The target was a transporter from Betaproteobacteria, possibly a single domain of it, with the sequence: MTAPQPNNPLHGLTLEQILVRLVDRLGWAALGRRVSIRCFNHEPSIASSLKFLRRTPWARAQVEALYLDTLPQPGEVDAEARIRVPRSKIDP

The starting nanobody, numbered sequentially along its chain, was: QVQLVESGGGLVQAGGSLRLSCAASGSVSSLIAMGWYRQAPGKQREVVATSLYGGYPTYADSVKGRFTISRDNDKNTVDLQMNNLKPEDTADYYCRAFSRESGDWIESYWGQGTQVTVSS

Predicted starting complex, target first:
Amino acid sequence: MTAPQPNNPLHGLTLEQILVRLVDRLGWAALGRRVSIRCFNHEPSIASSLKFLRRTPWARAQVEALYLDTLPQPGEVDAEARIRVPRSKIDP
Amino acid sequence: QVQLVESGGGLVQAGGSLRLSCAASGSVSSLIAMGWYRQAPGKQREVVATSLYGGYPTYADSVKGRFTISRDNDKNTVDLQMNNLKPEDTADYYCRAFSRESGDWIESYWGQGTQVTVSS
């Protein structure tokens, strides 16, 4: 059996998918407050942010951890407790 | 399903140290991350640290340099080493695990929590 290598901490999600969903949920202002990097707070865009995050592993990890943190907390509505991994953007 | 059991909470003097541990059991092969959260009385639950499988650990700004998260994949445990504790660190501490389930869902699971009290 060939042991699989981990590709990223959020198995199956692309960085672009994560960023788009965070921006849709939080907006750039709130995202910039939670993750203090310049590209979120100065002329932010998906394209410029992806460029920075792809070359900056520590920043990518903060974005990925924030995405997981946005899952519902205890006492929130059960039906929305899950985050669905988008199928069409997982397998390149 | 994943079950989480926290341990290691207690009473400690300011400046002291404490080590929390969280053991995951059940369907643990699908875990992609584990982390620690805390909730002080009258405050919202906040993330403290997250161990992303295959990635860098992350920390809340208020604990950077004092707390260290570590994971043992063989035992499916995640630990939080808390050094230089302050009264502001007093809270219930909760373990959270994230699992990739069938059908391409990410599920999360919570432990019951362990109390940390830091006295002056």

All structures and binding effects described here, however plausible, were computed rather than measured.

In the first round, Y56N+E107Y was predicted to impair binding severely. Binder Tyr56 in CDR2 had packed against target Pro57, and Glu107 in CDR3 had formed a salt bridge with target Arg82. The mutations removed both a ring and a charge, but the variant could not be placed reliably, and neither loss could be singled out.

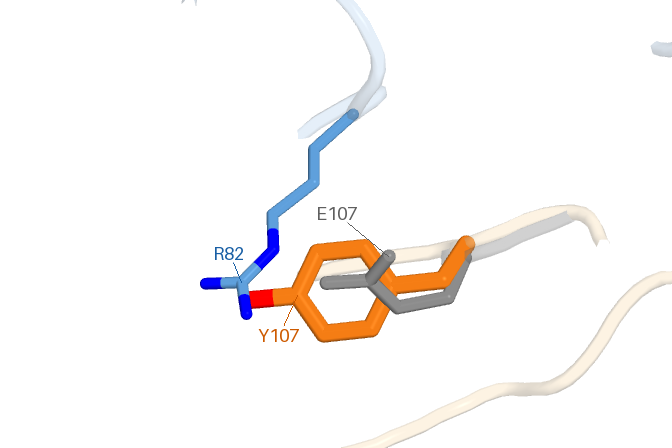
E107Y near target Arg82, overlaid on the earlier pose, with the old side chain gray, the new one orange and the target blue. Throughout, dashed lines are the polar contacts of just the one model drawn; the text counts only contacts that most of the models share.

The second round examined Y53F+F98L+I106F, and the prediction was sharply reduced binding. Binder Tyr53 had grazed target Pro9, while in CDR3, Phe98 had rested on target Leu68 and Leu71, and Ile106 had shared a backbone hydrogen bond with target Ile83. Although all three replacements were hydrophobic, no credible pose emerged, suggesting that shape or the lost hydroxyl mattered. The starting sequence remained the working design.

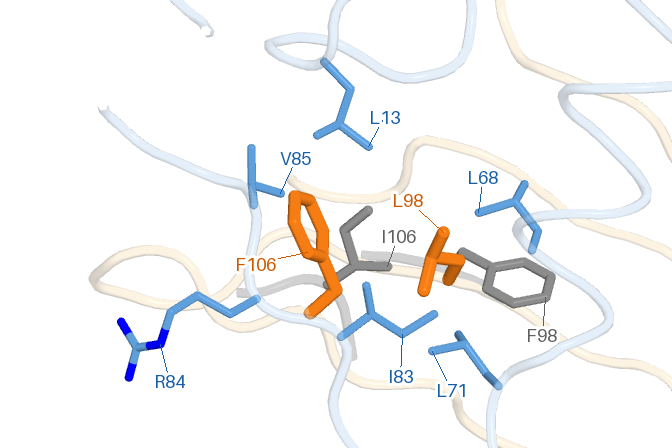
I106F and F98L, overlaid on the earlier pose, near target Leu68, Leu71 and Ile83.

For R100M, the computed result was an improvement. In CDR3, Arg100 had packed on target His11, whereas methionine reached Leu10 as well, probably because an uncharged, flexible chain suited this partly nonpolar loop. The pose shifted, bringing binder Ile106 onto target Leu71, while binder Arg96 lost its hydrogen bond to the target backbone and Trp105 left target Arg82 and Ile83. This variant became the working design.

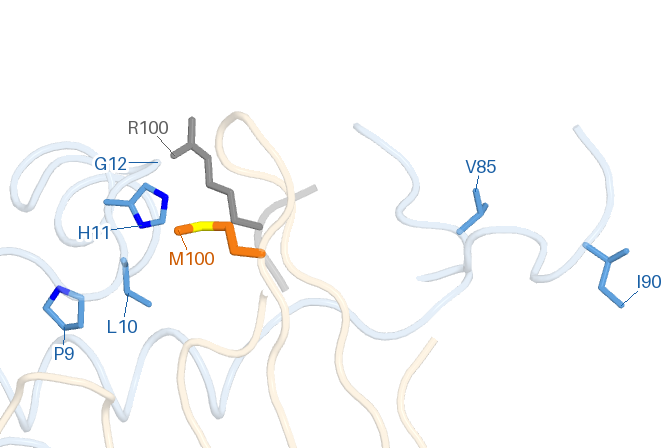
R100M beside target Leu10 and His11.

With Y56K+T58V+R96K, recognition of the target was expected to deteriorate. Binder Tyr56 had by now covered target Pro57 and Trp58, but lysine retained only Pro57. Val58 in CDR2 kept the threonine's contacts with target Ala61, Gln62 and Ala65, and binder position 96 stayed peripheral. Framework Tyr37 also lost its packing on target Asp69 as the pose moved, so reduced packing was a plausible cause. The mutations were discarded.

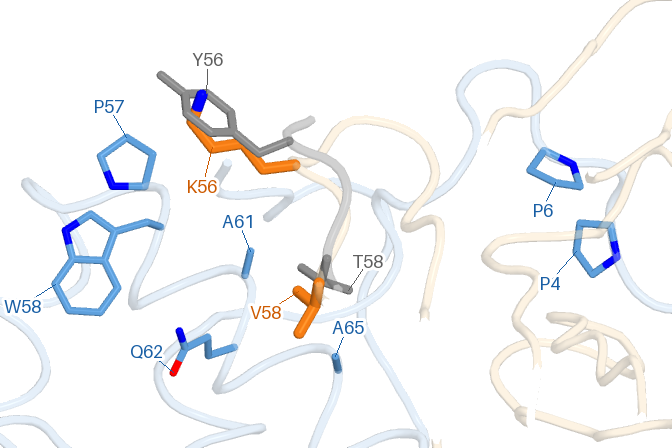
T58V and Y56K beside target Pro57, Trp58, Ala61, Gln62 and Ala65.

The verdict on G54S+Y56F+R96F was much poorer predicted binding. The nanobody adopted a different pose, in which its Ser54 hydrogen-bonded to target Glu64 and its Phe56 abandoned target Pro57 and Trp58 for the helix from Ala61 to Leu68. Binder Phe96 found no stable partner. The new contacts evidently did not compensate for the original arrangement, and the variant was rejected.

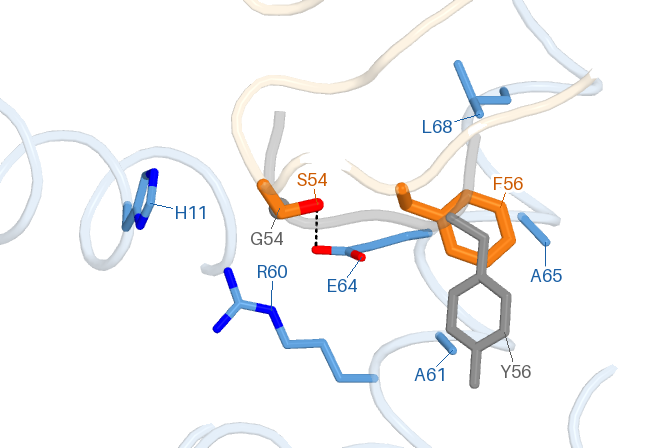
Y56F and G54S near target Ala61, Glu64, Ala65 and Leu68, with the old binder overlaid on the new pose.

Introduced into the working design, Y56M+G103Q left predicted binding essentially unaltered. Despite a shift in pose, binder Met56 packed on target Pro57 and Trp58 as tyrosine had, suggesting that nonpolar bulk could stand in for the ring. In CDR3, Gln103 lost the glycine's faint contact with target Gly12. Neither mutation was retained.

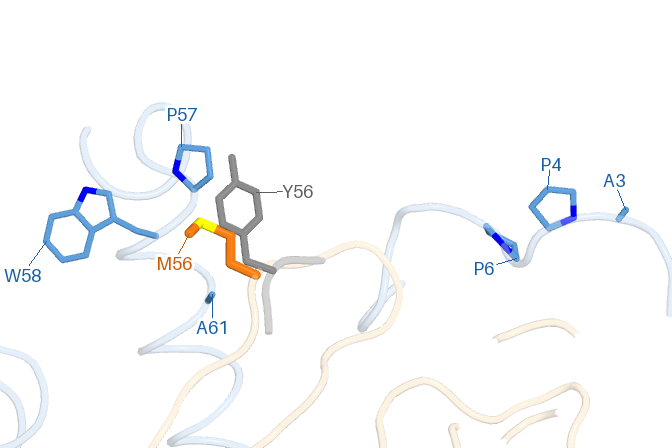
Y56M beside target Pro57 and Trp58.

The next round tested Y56M+F98I+I106Q, which was predicted to reduce binding greatly. Binder Phe98 and Ile106 had both lain on target Leu68 and Leu71, and the variant had no dependable pose. Since Met56 had just been tolerated, the likelier cause was the smaller, branched residue at 98, the polar amide at 106, or both, facing this hydrophobic patch.

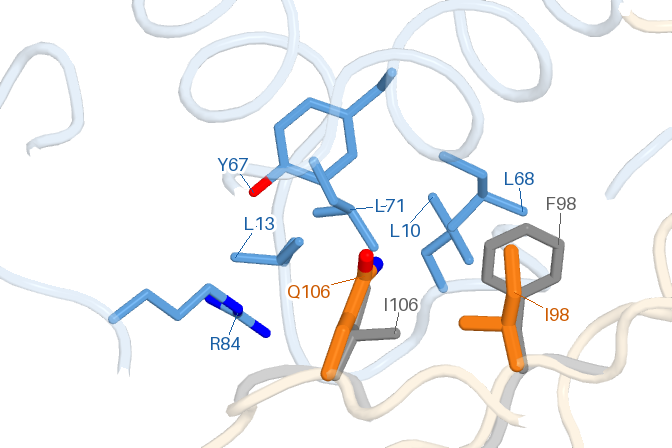
I106Q and F98I, overlaid on the earlier pose, near target Tyr67, Leu68 and Leu71.

D104Y amounted to a neutral change in the predictions. In CDR3, Asp104 had packed on target Leu13 and formed a salt bridge with Arg21, whereas tyrosine only brushed target Ile83 and Arg84. The salt bridge therefore seemed dispensable, perhaps because exposed ion pairs gain little over contact with water. Asp104 was kept.

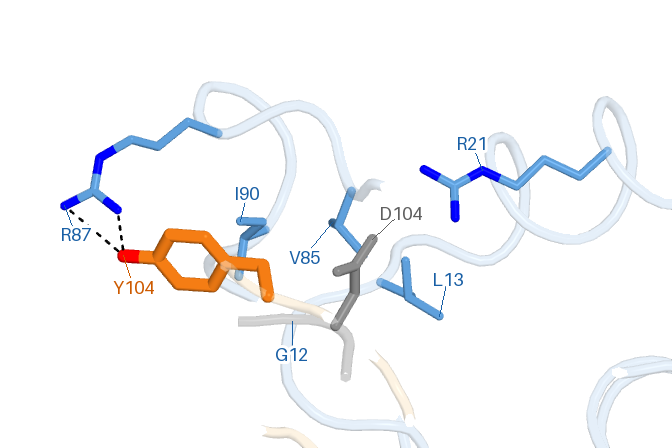
D104Y near target Leu13 and Arg21.

On making A33Y, modelled recognition deteriorated drastically. Ala33 in CDR1 had lain just within reach of target Leu68, and with tyrosine the complex could not be modelled convincingly. A large ring probably had no room beside the leucine, implying that a residue with little contact could still need to be small.

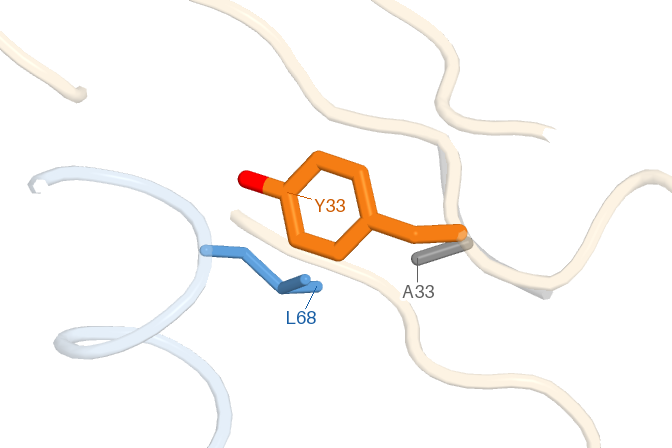
A33Y, overlaid on the earlier pose, near target Leu68.

The outcome for I32V+W105Y was improved predicted binding. In CDR1, Ile32 had only skimmed target Pro9, Leu10 and Leu68, but the shorter valine packed on Leu10. In CDR3, Tyr105 lost the tryptophan's marginal contacts with target Val85 and Arg87. The pose adjusted, and binder Met100 gained target Leu13. Smaller side chains may have allowed closer seating, although their contributions were not separable. Both entered the working design.

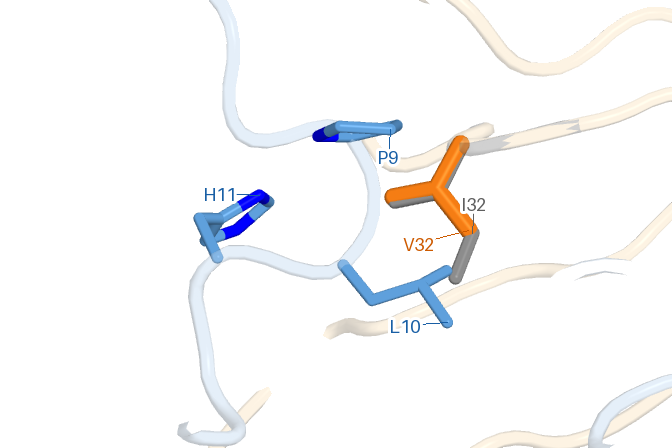
I32V beside target Pro9, Leu10 and His11, with the old binder overlaid on the new pose.

Placed in this new background, G55A+Y56F+Y109T impaired predicted binding. In CDR2, Ala55 made only glancing contacts and Phe56 added target Trp58 to Pro57, while position 109 in CDR3 had no lasting contact before or after. As the pose shifted, binder Leu52 lost target Ala61 and binder Met100 lost target Leu13, which may have outweighed the local gain. The variant was set aside.

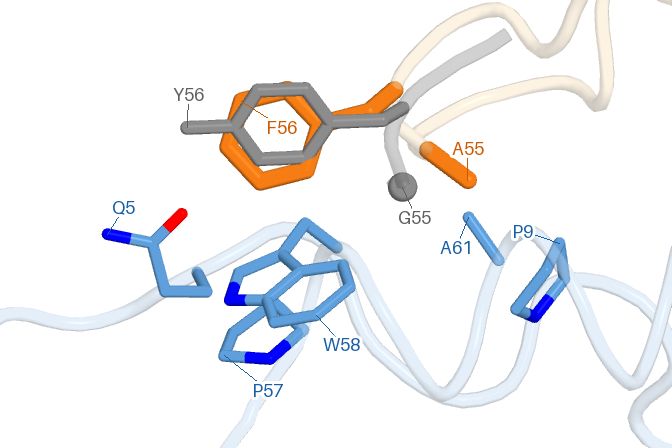
Y56F and G55A near target Pro9, Pro57, Trp58 and Ala61.

When G54A+G55D+G103S was examined, the prediction was far weaker binding. These three binder glycines had lightly touched target Asn7, Pro9 and Gly12, respectively, and the variant yielded no trustworthy pose. Glycine permits backbone turns that other residues resist, so altered loop shapes were possible, but the sparse contacts did not explain the result.

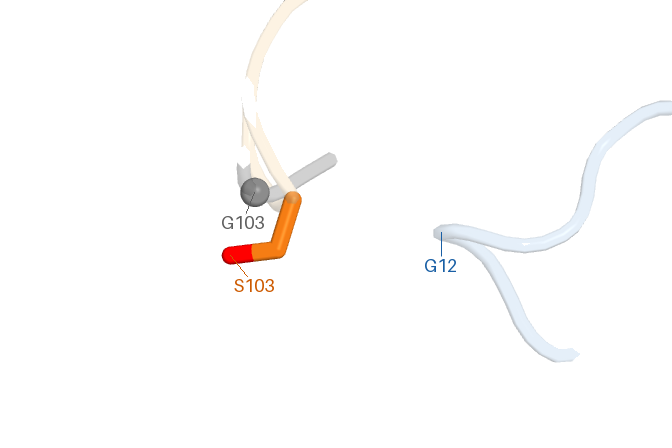
G103S, overlaid on the earlier pose, near target Gly12.

G55D+S102E registered as a predicted setback. Binder Asp55 lay close to target Glu64, placing two negative charges together, and binder Met100 lost target Leu13. Position 102 in CDR3 made no persistent contact as either serine or glutamate. Repulsion may have contributed in this particular pose, and the working design stood.

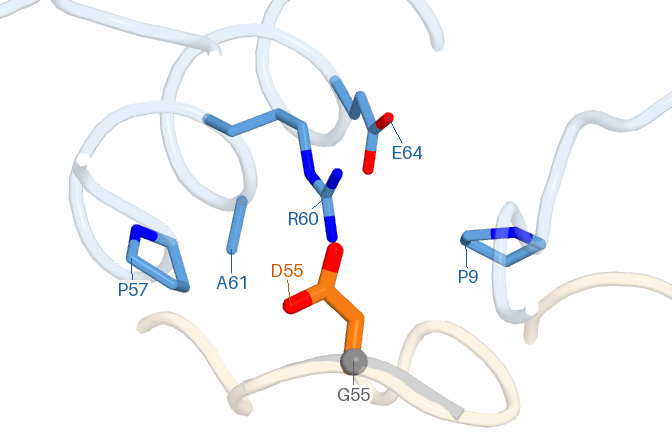
G55D near target Pro9, Arg60 and Glu64.

Under G55D+G103S, recognition was expected to worsen greatly. The binder's glycines beside target Pro9 and Gly12 were again replaced, and again no pose could be assigned with confidence. Both variants combining Asp55 with Ser103 had thus fared very poorly, although the earlier tolerance of Gln103 argued against a strict need for glycine there.

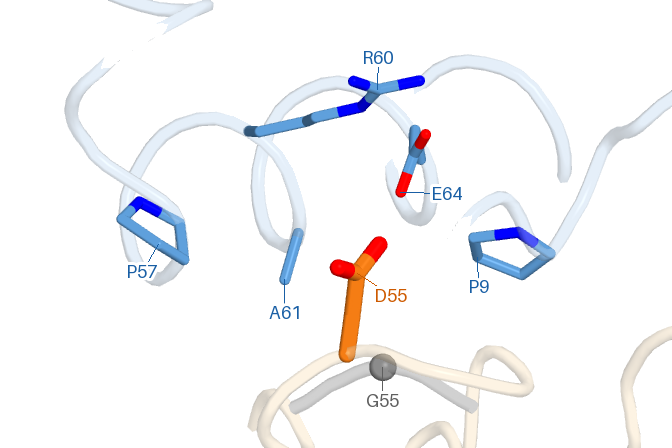
G55D, overlaid on the earlier pose, near target Pro9 and Glu64.

The conclusion for G54A+G55D+S102E was stronger predicted binding. None of the new residues contacted the target steadily, and binder Asp55 no longer sat against target Glu64. In the shifted pose, binder Val32 gained target Pro9, and binder Leu52 exchanged target Ala61 for Leu10 and Leu68. Only G54A distinguished this variant from G55D+S102E, so alanine appeared to help in this combination, perhaps by repositioning CDR2, though it had not rescued G55D+G103S. All three mutations joined the working design.

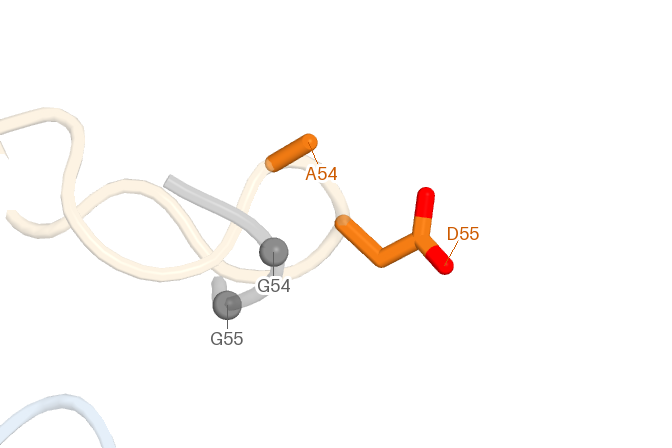
G54A and G55D, with the old binder overlaid on the new pose and no target residue close enough to be drawn.

Substituted into that design, L52N+F98N was predicted to damage binding heavily. Binder Leu52 had packed on target Pro9, Leu10, Glu64 and Leu68, and Phe98 on target Leu68 and Leu71. No reliable pose remained, probably because small polar amides could not cover this largely hydrophobic surface. The pair was not adopted.

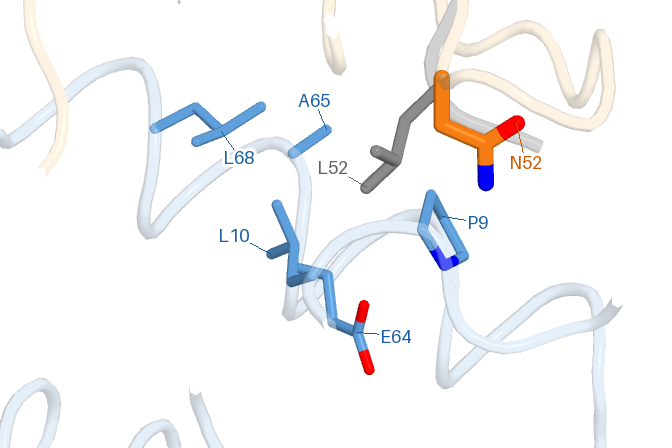
L52N, overlaid on the earlier pose, near target Pro9, Leu10, Glu64 and Leu68.

The best design overall carried I32V+G54A+G55D+R100M+S102E+W105Y and was predicted to bind far better than the starting nanobody, with a confidently modelled interface. Its sequence was: QVQLVESGGGLVQAGGSLRLSCAASGSVSSLVAMGWYRQAPGKQREVVATSLYADYPTYADSVKGRFTISRDNDKNTVDLQMNNLKPEDTADYYCRAFSMEEGDYIESYWGQGTQVTVSS

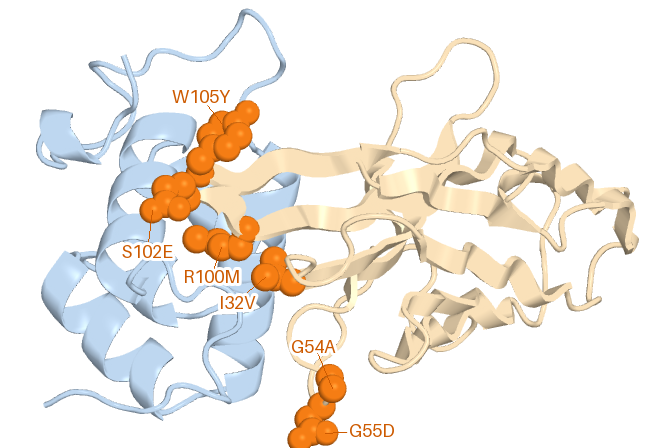
The final complex, with the target pale blue, the binder pale orange and side chains differing from the start as orange spheres.

Taken together, the predictions favored nonpolar coverage of two neighboring target surfaces. The loop from Pro9 to Leu13 was met by binder Val32, Leu52 and Met100, the last preferred to arginine. The helical patch around target Leu68 and Leu71 was covered by binder Leu52, Phe98 and Ile106, and every variant replacing Phe98 fared very poorly, though always alongside other mutations. Target Pro57 and Trp58 appeared to suit a bulky, uncharged residue at binder position 56, such as tyrosine or methionine.

Around this core, binder Thr50 and Thr58 packed against the target helix, Tyr53 hydrogen-bonded to target Arg60 and Glu64, and Tyr37 to target Asp69. Binder Asp104 paired with target Arg21 and Arg82, although it had been replaceable in an earlier background. The predictions argued against a large ring at binder position 33, polar replacements in the hydrophobic core, and Ser103 together with Asp55. An aspartate at 55 was favored only with Ala54 and Glu102, in a pose that kept it clear of target Glu64.